Client: The target is the lysozyme inhibitor LprI N-terminal domain-containing protein from Variovorax, possibly just one domain of it: MQSTRNKQRKRWLCAAILTMACLHSAAADEESVRELAEASQVMLNDLASQVIDLRAMADRKAFDTVTKTLEKQAGQWPVETDATEKYRPCKHALERALQLARLTHAKATATKAAPPPDEKEWLGEHAKLTDRRAVCERVLRHPLVRAS

The starting minibinder is: SEVKDIILHMVNIVKNQALPPEVDEKDAEAFIDNLSDQLSEAEDENGEISVDKAFAVLRETIRKDGTPFAARVMRIILA

Modelled complex:
Amino acid sequence: MQSTRNKQRKRWLCAAILTMACLHSAAADEESVRELAEASQVMLNDLASQVIDLRAMADRKAFDTVTKTLEKQAGQWPVETDATEKYRPCKHALERALQLARLTHAKATATKAAPPPDEKEWLGEHAKLTDRRAVCERVLRHPLVRAS
Amino acid sequence: SEVKDIILHMVNIVKNQALPPEVDEKDAEAFIDNLSDQLSEAEDENGEISVDKAFAVLRETIRKDGTPFAARVMRIILA
């Protein structure tokens, strides 16, 4: 009889602790994703000129370093939640920078067998990066701008 | 030209993405009008411009303008 009552109290305490941990985890997830978004913005500011530079992206070593760095940063992002969705433009900007770096590399190293992307495709991808960087900056500056 | 239109589109993205308080919206509008004029002047008789030349026009427009909006264009598009 006493063992049964102690088990029910432990279940209720465990349920209360899990509920509070879930609420705390959601707030911590948002703060940790905001920090990740800030780190991603710093990386984009450091690399943006390189990802559009034909000479830089023609260099195999520089291209590998830039793309691996962008891939590693993007890979740190967790699965998106409603609480973290607003920072997602910063991850998308990393992915656009990675794609633009690949297009710039292809343009800089084009051969007869591997022709360059056309200039409209390259410019279009540059515009997509510009958009995602601009939205990333805005949400980090004013995280409640879209709230209503 | 398509090149001019895409560059103006990128600068309009910067203008339309919630400017910080120190950026005057009229300066952004004036920058875009001037950039449009400078790109049009740099187009050849067929209305064409190379990407390299269009970016050179953009960089020069930023340099001459000197406003906080121009600095923002430089940071987001070119740096």
């Amino acid at each position: 009889m006493q063992s049964t009552r102690n088990k029910q109290r432990k279940r209720w305490l465990c349920a209360a602790i899990l509920t509070m941990a879930c609420l705390h985890s959601a707030a911590a997830d948002e703060e940790s994703v905001r920090e990740l978004a800030e780190a991603s913005q710093v990386m984009l500011n450091d690399l943006a000129s390189q990802v559009i530079d034909l000479r830089a992206m023609a260099d195999r070593k520089a291209f590998d370093t830039v793309t691996k760095t962008l891939e590693k940063q993007a890979g740190q992002w967790p699965v998106e939640t409603d609480a973290t969705e607003k920072y997602r433009p910063c991850k998308h900007a990393l992915e656009r920078a990675l794609q633009l770096a690949r297009l710039t590399h292809a343009k800089a190293t084009a051969t007869k067998a591997a022709p360059p992307p056309d200039e409209k495709e390259w410019l279009g991808e540059h515009a997509k990066l510009t958009d995602r960087r601009a939205v990333c900056e805005r949400v980090l500056r004013h995280p409640l701008v879209r709230a209503s | 030209s398509e090149v001019k239109d895409i560059i103006l589109h990128m600068v309009n993205i910067v203008k339309n993405q919630a400017l910080p308080p120190e950026v005057d919206e009229k300066d952004a509008e004036a920058f875009i009008d001037n950039l449009s004029d400078q790109l049009s002047e740099a187009e050849d008789e067929n209305g064409e411009i190379s990407v390299d030349k269009a970016f050179a026009v953009l960089r020069e427009t930023i340099r001459k303008d000197g406003t906080p909006f121009a600095a923002r264009v430089m940071r987001i598009i070119l740096a």

Consultant: Every structure here is predicted, and every verdict on binding is computed from those models rather than measured.

Client: The first mutant is I77H/L78V, in binder helix 4. I77 rests on target T130 and makes a backbone hydrogen bond with H126, while L78 grazes target S49 and I52. What happens?

Consultant: Predicted affinity decreases, so the starting design remains the running best. H77 only brushes target I52 and H126, V78 has no steady partner, and hydrogen bonds to target R138 and R141 disappear. Polar histidine may cover T130 less well than isoleucine.

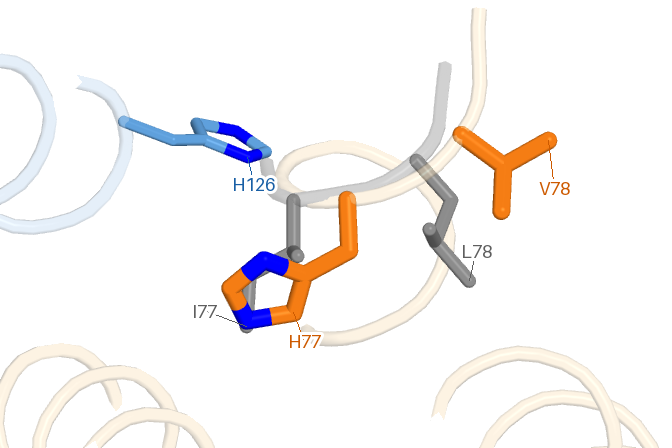
I77H/L78V near target H126, with the old binder overlaid on the new pose, old side chains gray, new ones orange and target residues blue. Dashes in these pictures mark polar contacts in a single prediction; a bond that most other predictions lack is treated as absent in the text.

Client: What about M10K/R72Q? M10, in helix 1, lies against target H126, A127 and T130. R72, in helix 4, forms a salt bridge with target E137 but sits near the positive R141.

Consultant: It is far inferior by the score and is set aside. No reliable binding pose emerges. Lysine probably puts a charge where methionine supplies nonpolar packing, though the glutamine could contribute.

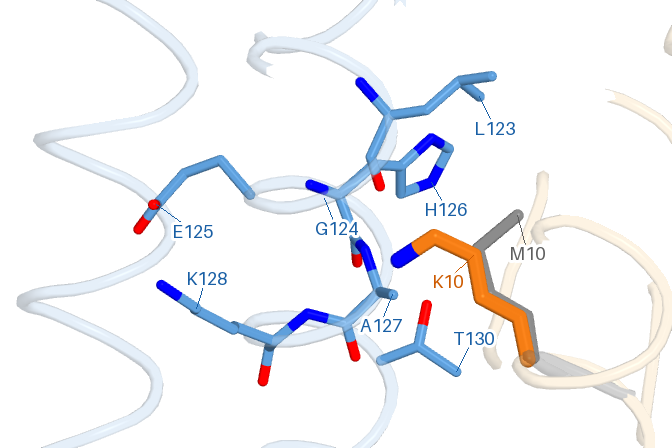
M10K overlaid on the earlier pose, near target H126, A127 and T130.

Client: And E2L/Q17D, at opposite ends of helix 1? E2 touches and pairs with target K120; Q17 touches target A134 and hydrogen-bonds to R138.

Consultant: Predicted affinity is about the same, and neither mutation is kept. L2 still touches target K120 without the salt bridge, while D17 contacts target A134, V135 and R138, forming a salt bridge with the arginine. One charge pair may compensate for the other.

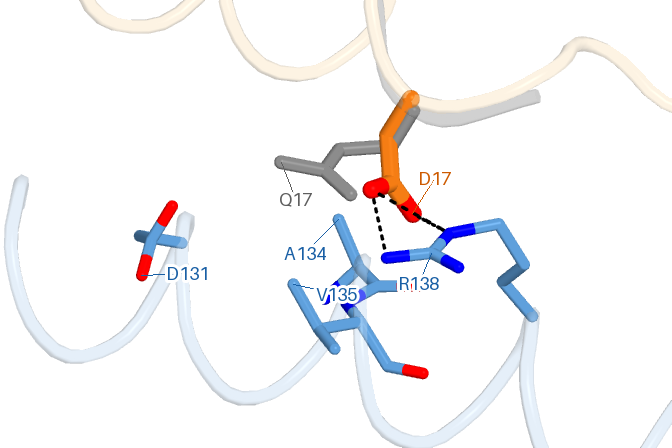
Q17D beside target A134, V135 and R138.

Client: How does I6M/F55T fare? I6, in helix 1, meets target L123, and F55, in helix 3, covers target W122, L123 and H126.

Consultant: Predicted affinity increases, making this the running best. M6 keeps the contact with target L123, whereas T55 has no steady partner. Flexible methionine might fit that surface better, but the contacts do not explain the gain, and neither mutation is tested alone.

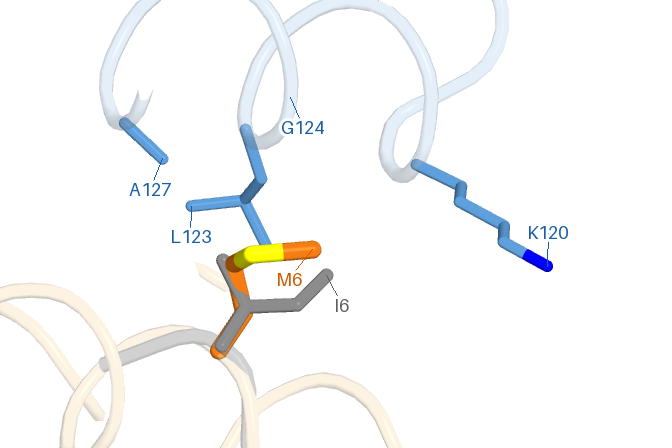
I6M near target K120, L123 and A127.

Client: Next is I13L/A79V. I13, in helix 1, sits against target T130 and D131; the terminal A79 has a backbone hydrogen bond with target R133.

Consultant: Predicted affinity decreases sharply, so both are dropped. The binder's placement becomes uncertain. Although both swaps are conservative, shifting a branch at 13 or adding one at 79 may spoil a close fit.

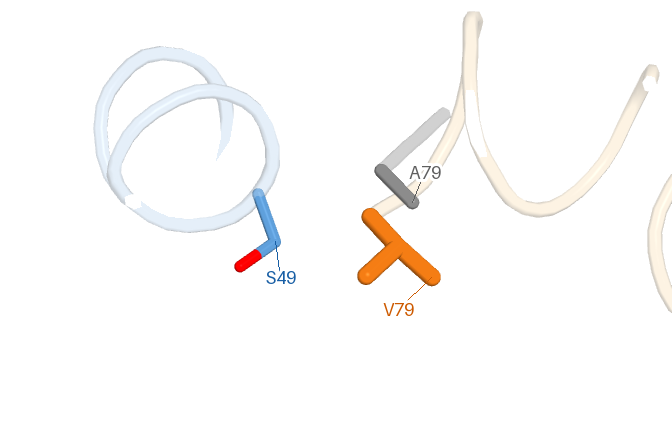
A79V with target S49.

Client: What does L19F/L78M do? Loop residue L19 just reaches target R141, and L78 skims target S49 and I52.

Consultant: This one is far inferior by the score, and the running best stands. F19 makes no consistent contact, M78 stays peripheral, and binder I76 loses its packing against target A134. The bulky ring might disturb the loop, but these small contact changes hardly explain so large a loss.

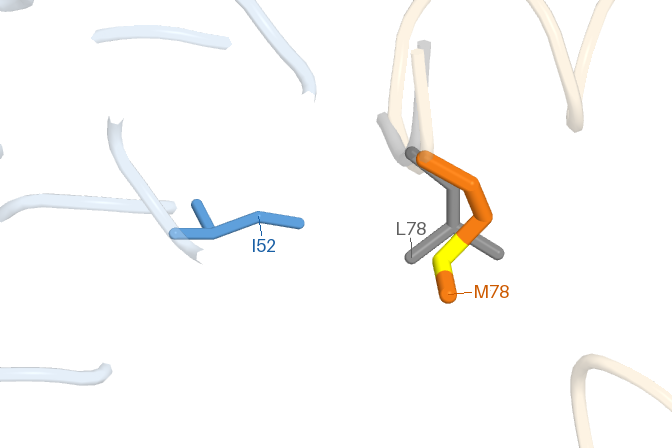
L78M beside target I52.

Client: And V51N/R72Y? V51, in helix 3, nestles against target E119, W122 and L123, while R72 pairs with target E137.

Consultant: There is a large decrease in predicted affinity, and neither carries forward. The model cannot place the binder with confidence. Asparagine's amide plausibly suits the tryptophan and leucine poorly, and tyrosine cannot supply the salt bridge.

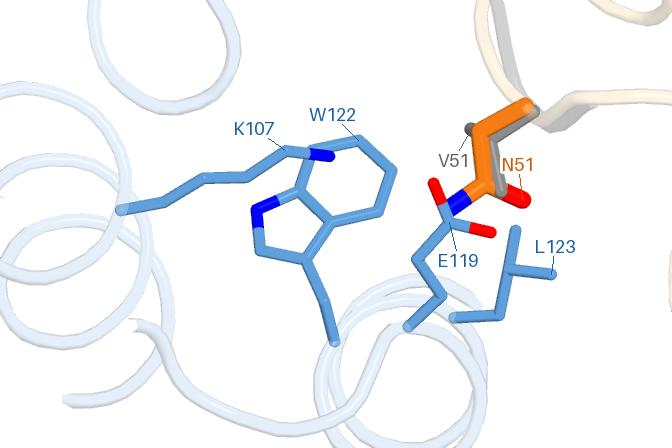
V51N overlaid on the earlier pose, near target E119, W122 and L123.

Client: What about V51I/T55F? V51 occupies that same patch of target E119, W122 and L123, and T55 has no regular contact.

Consultant: It is superior by the score and becomes the running best, with M6 retained. I51 keeps valine's partners, and the restored F55 again covers target W122, L123 and H126. Larger hydrophobic side chains probably fill this patch more fully, although the earlier gain with T55 shows that the ring is not indispensable.

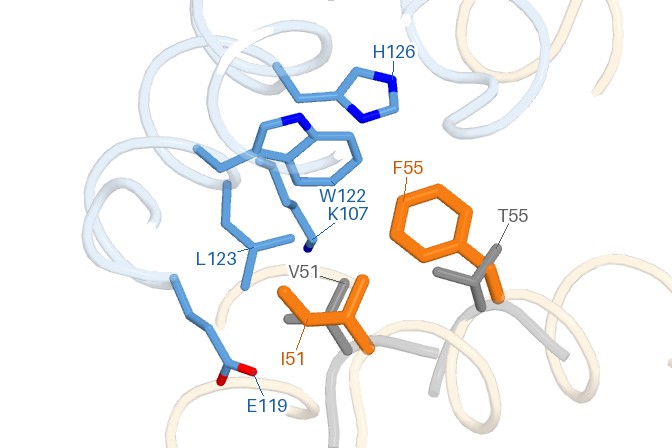
V51I/T55F against target E119, W122, L123 and H126.

Client: Next comes V14I/L78M. V14, in helix 1, lightly touches target T130, as L78 does target S49 and I52.

Consultant: Predicted affinity decreases, so the pair is discarded. I14 now presses on target T130, but binder I13 loses that contact, suggesting that the neighbors compete for space. M78 still only grazes its partners. It appears in two losing mutants, so it may carry a cost too.

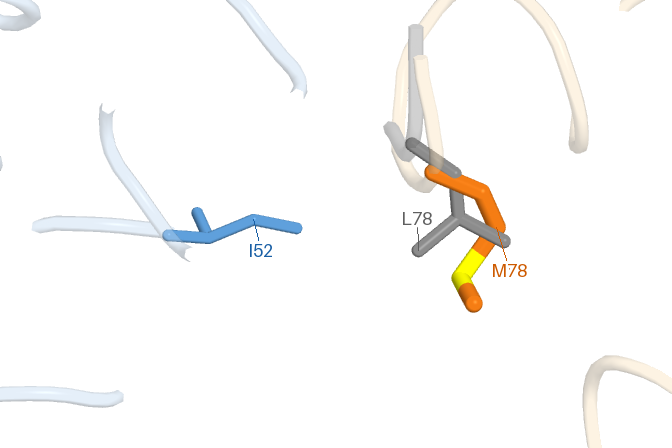
L78M next to target I52.

Client: How about R75M/I76Q, in helix 4? Both old residues have backbone hydrogen bonds with target R133. R75 also pairs with target E137, and I76 lies on target T130 and A134.

Consultant: By the score it is far inferior, and it is not kept. The backbone bonds survive and Q76 hydrogen-bonds to target E137, but the salt bridge and isoleucine's packing vanish. The new hydrogen bond seems a poor exchange for those.

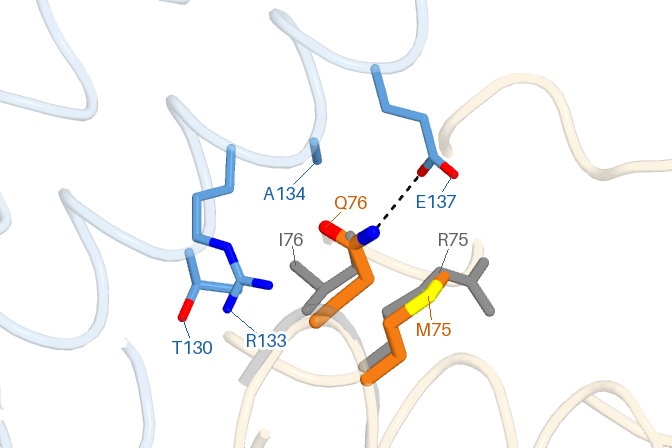
R75M/I76Q near target T130, R133, A134 and E137.

Client: And Q17E/I77W? Q17 meets target A134 and R138, while I77 meets target H126 and T130.

Consultant: Predicted affinity decreases steeply, leaving the running best in place. There is no dependable pose to inspect. Since an acid at 17 is tolerated in E2L/Q17D, the likelier cause is tryptophan, which may be too large for the space beside target T130.

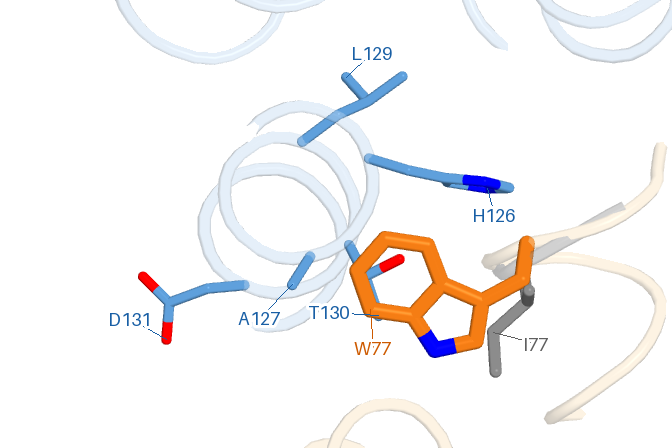
I77W overlaid on the earlier pose, near target H126 and T130.

Client: What happens with F55L/I77K? F55 spans target W122, L123 and H126, and I77 bonds to that histidine and leans on target T130.

Consultant: The mutant is far inferior by the score and is dropped. Its docking is unresolved. Position 55 has done without a ring before, so suspicion falls mainly on the charge replacing nonpolar I77, though leucine is not cleared.

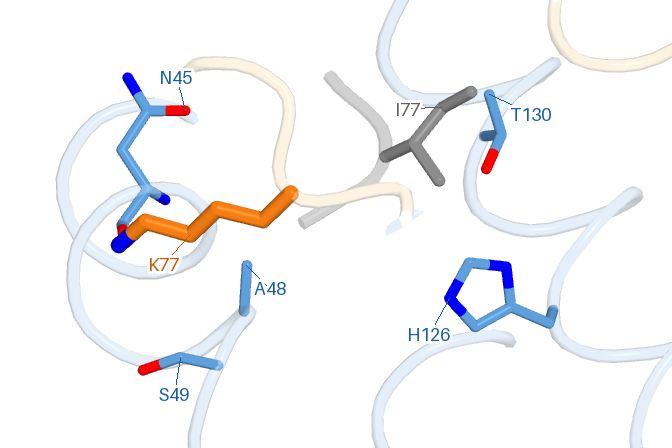
I77K among target A48, S49, H126 and T130.

Client: Then M10L/I76D? M10 reaches across target H126, A127 and T130; I76 touches target T130 and A134 and bonds to R133.

Consultant: Predicted affinity decreases greatly, and neither stays. Again no trustworthy pose results. Aspartate would remove hydrophobic surface and could repel target E137, while branched leucine may lack methionine's reach.

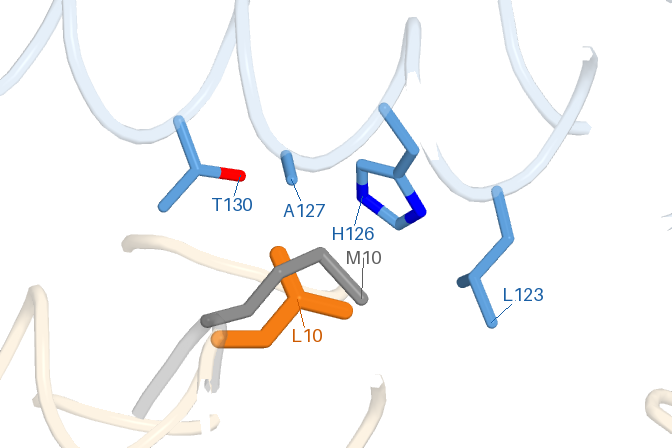
M10L beside target L123, H126, A127 and T130.

Client: What of I77V/L78K? I77 contacts target H126 and T130, and L78 is at the fringe of target S49 and I52.

Consultant: It is inferior by the score, so the running best holds. V77 keeps the backbone bond with target H126 but leaves T130. K78 gains contact with target A48 and a backbone bond with H126. Meanwhile, binder I76 loses target T130 and binder A79 loses its bond with target R133. Thinner coverage of the threonine may outweigh the gains.

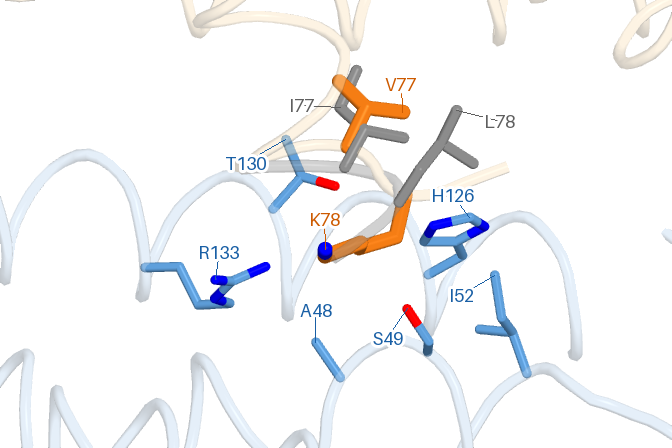
I77V/L78K near target A48, H126, T130 and R133.

Client: And I13V/R75K? I13 covers target T130 and D131, and R75 engages target R133 and E137.

Consultant: Predicted affinity is essentially unchanged, and the mutant is not adopted. K75 preserves both the backbone bond and the salt bridge, suggesting that either positive side chain serves. V13 keeps target D131, but it and binder I76 lose target T130, perhaps offset by binder M6 reaching target A127.

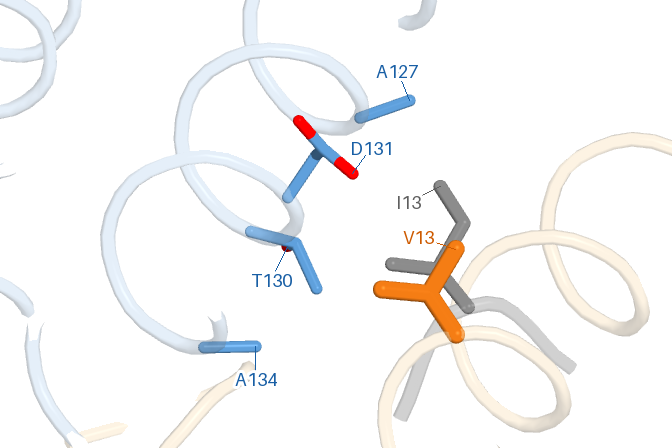
I13V near target T130 and D131.

Client: How does E2S/I51K do? E2 pairs with target K120, and I51 sits on target E119, W122 and L123.

Consultant: It proves far inferior by the score and is left behind, with no convincing pose. Despite the nearby acid, lysine probably fits badly against target W122 and L123. Losing the salt bridge at 2 is tolerated in E2L/Q17D, which also points toward position 51.

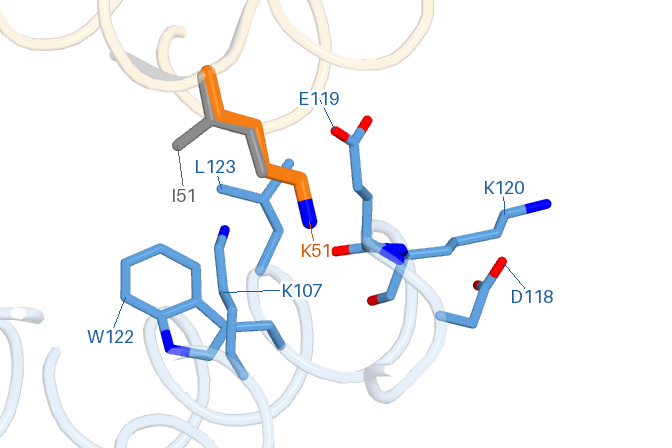
I51K overlaid on the earlier pose, near target E119, W122 and L123.

Client: What about P68K/R72N, in helix 4? P68 has no steady target partner, and R72 lies close to both target E137 and R141.

Consultant: Predicted affinity increases, and both mutations join the running best. Neither new residue contacts the target consistently. Binder A18 shifts its packing from target R138 to A134, and binder I76 loses target T130. Relieving repulsion from target R141 may outweigh the lost salt bridge, or replacing proline may alter the helix. R72Q and R72Y also remove the charge, so their companion mutations would have to mask any such benefit.

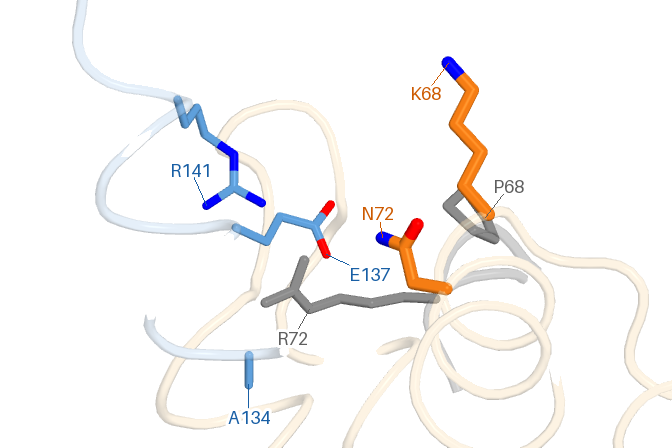
P68K/R72N with target A134, E137 and R141.

Client: And M10R/F55I? M10 lies along target H126, A127 and T130, and F55 along target W122, L123 and H126.

Consultant: A large decrease in predicted affinity rules it out. The binder finds no well-defined position. As with M10K, a positive charge at this packed site is a plausible cause, although the aromatic ring is lost at the same time.

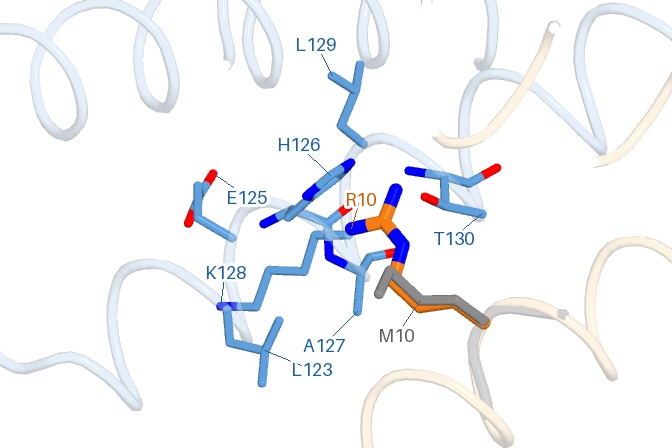
M10R overlaid on the earlier pose, near target H126, A127 and T130.

Client: What does I51V/I76R give? I51 touches target E119, W122 and L123, and I76 has its backbone bond with target R133.

Consultant: It is far inferior by the score and is not retained. V51 keeps those partners and adds a backbone bond with target E119. R76 forms a salt bridge with target E137, but both it and binder R75 lose their bonds with target R133, and binder Q17 loses its bond with target R138. Valine serves in earlier designs, so arginine probably pulls this region out of alignment.

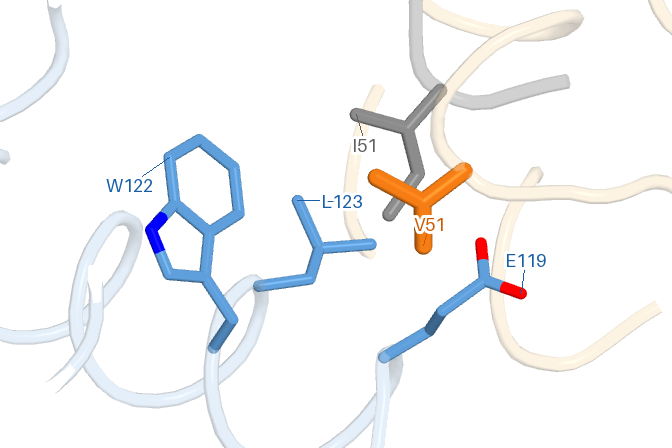
I51V against target E119, W122 and L123.

Client: Which design is best overall?

Consultant: The one carrying I6M/V51I/P68K/R72N, with F55 restored. It is far superior to the start by the score, and its interface is confidently predicted: SEVKDMILHMVNIVKNQALPPEVDEKDAEAFIDNLSDQLSEAEDENGEISIDKAFAVLRETIRKDGTKFAANVMRIILA

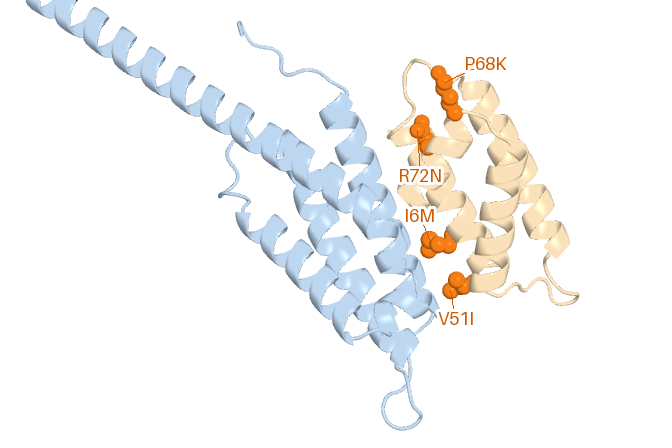
The final complex, with the target pale blue, the binder pale orange and side chains that differ from the start as orange spheres.

Client: So what does this target want from a binder?

Consultant: The predictions favor nonpolar coverage of the target helix from W122 to A134. On the binder, that means methionine at 6 and 10, isoleucine at 51 together with phenylalanine at 55, isoleucine or valine at 13, and isoleucine at 76 and 77.

Around that core, they favor glutamine or possibly aspartate at 17 for target R138, a positive residue at 75 for target E137, and intact backbone bonds with target H126 and R133. Neutral asparagine at 72 does well alongside lysine at 68.

They disfavor charges at binder positions 10, 51, 76 and 77, polar replacements at 51 and 76, and rings or a shorter side chain at 77. A new salt bridge does not appear worth sacrificing established contacts. Because the mutations come in pairs, each preference for a single position remains an inference.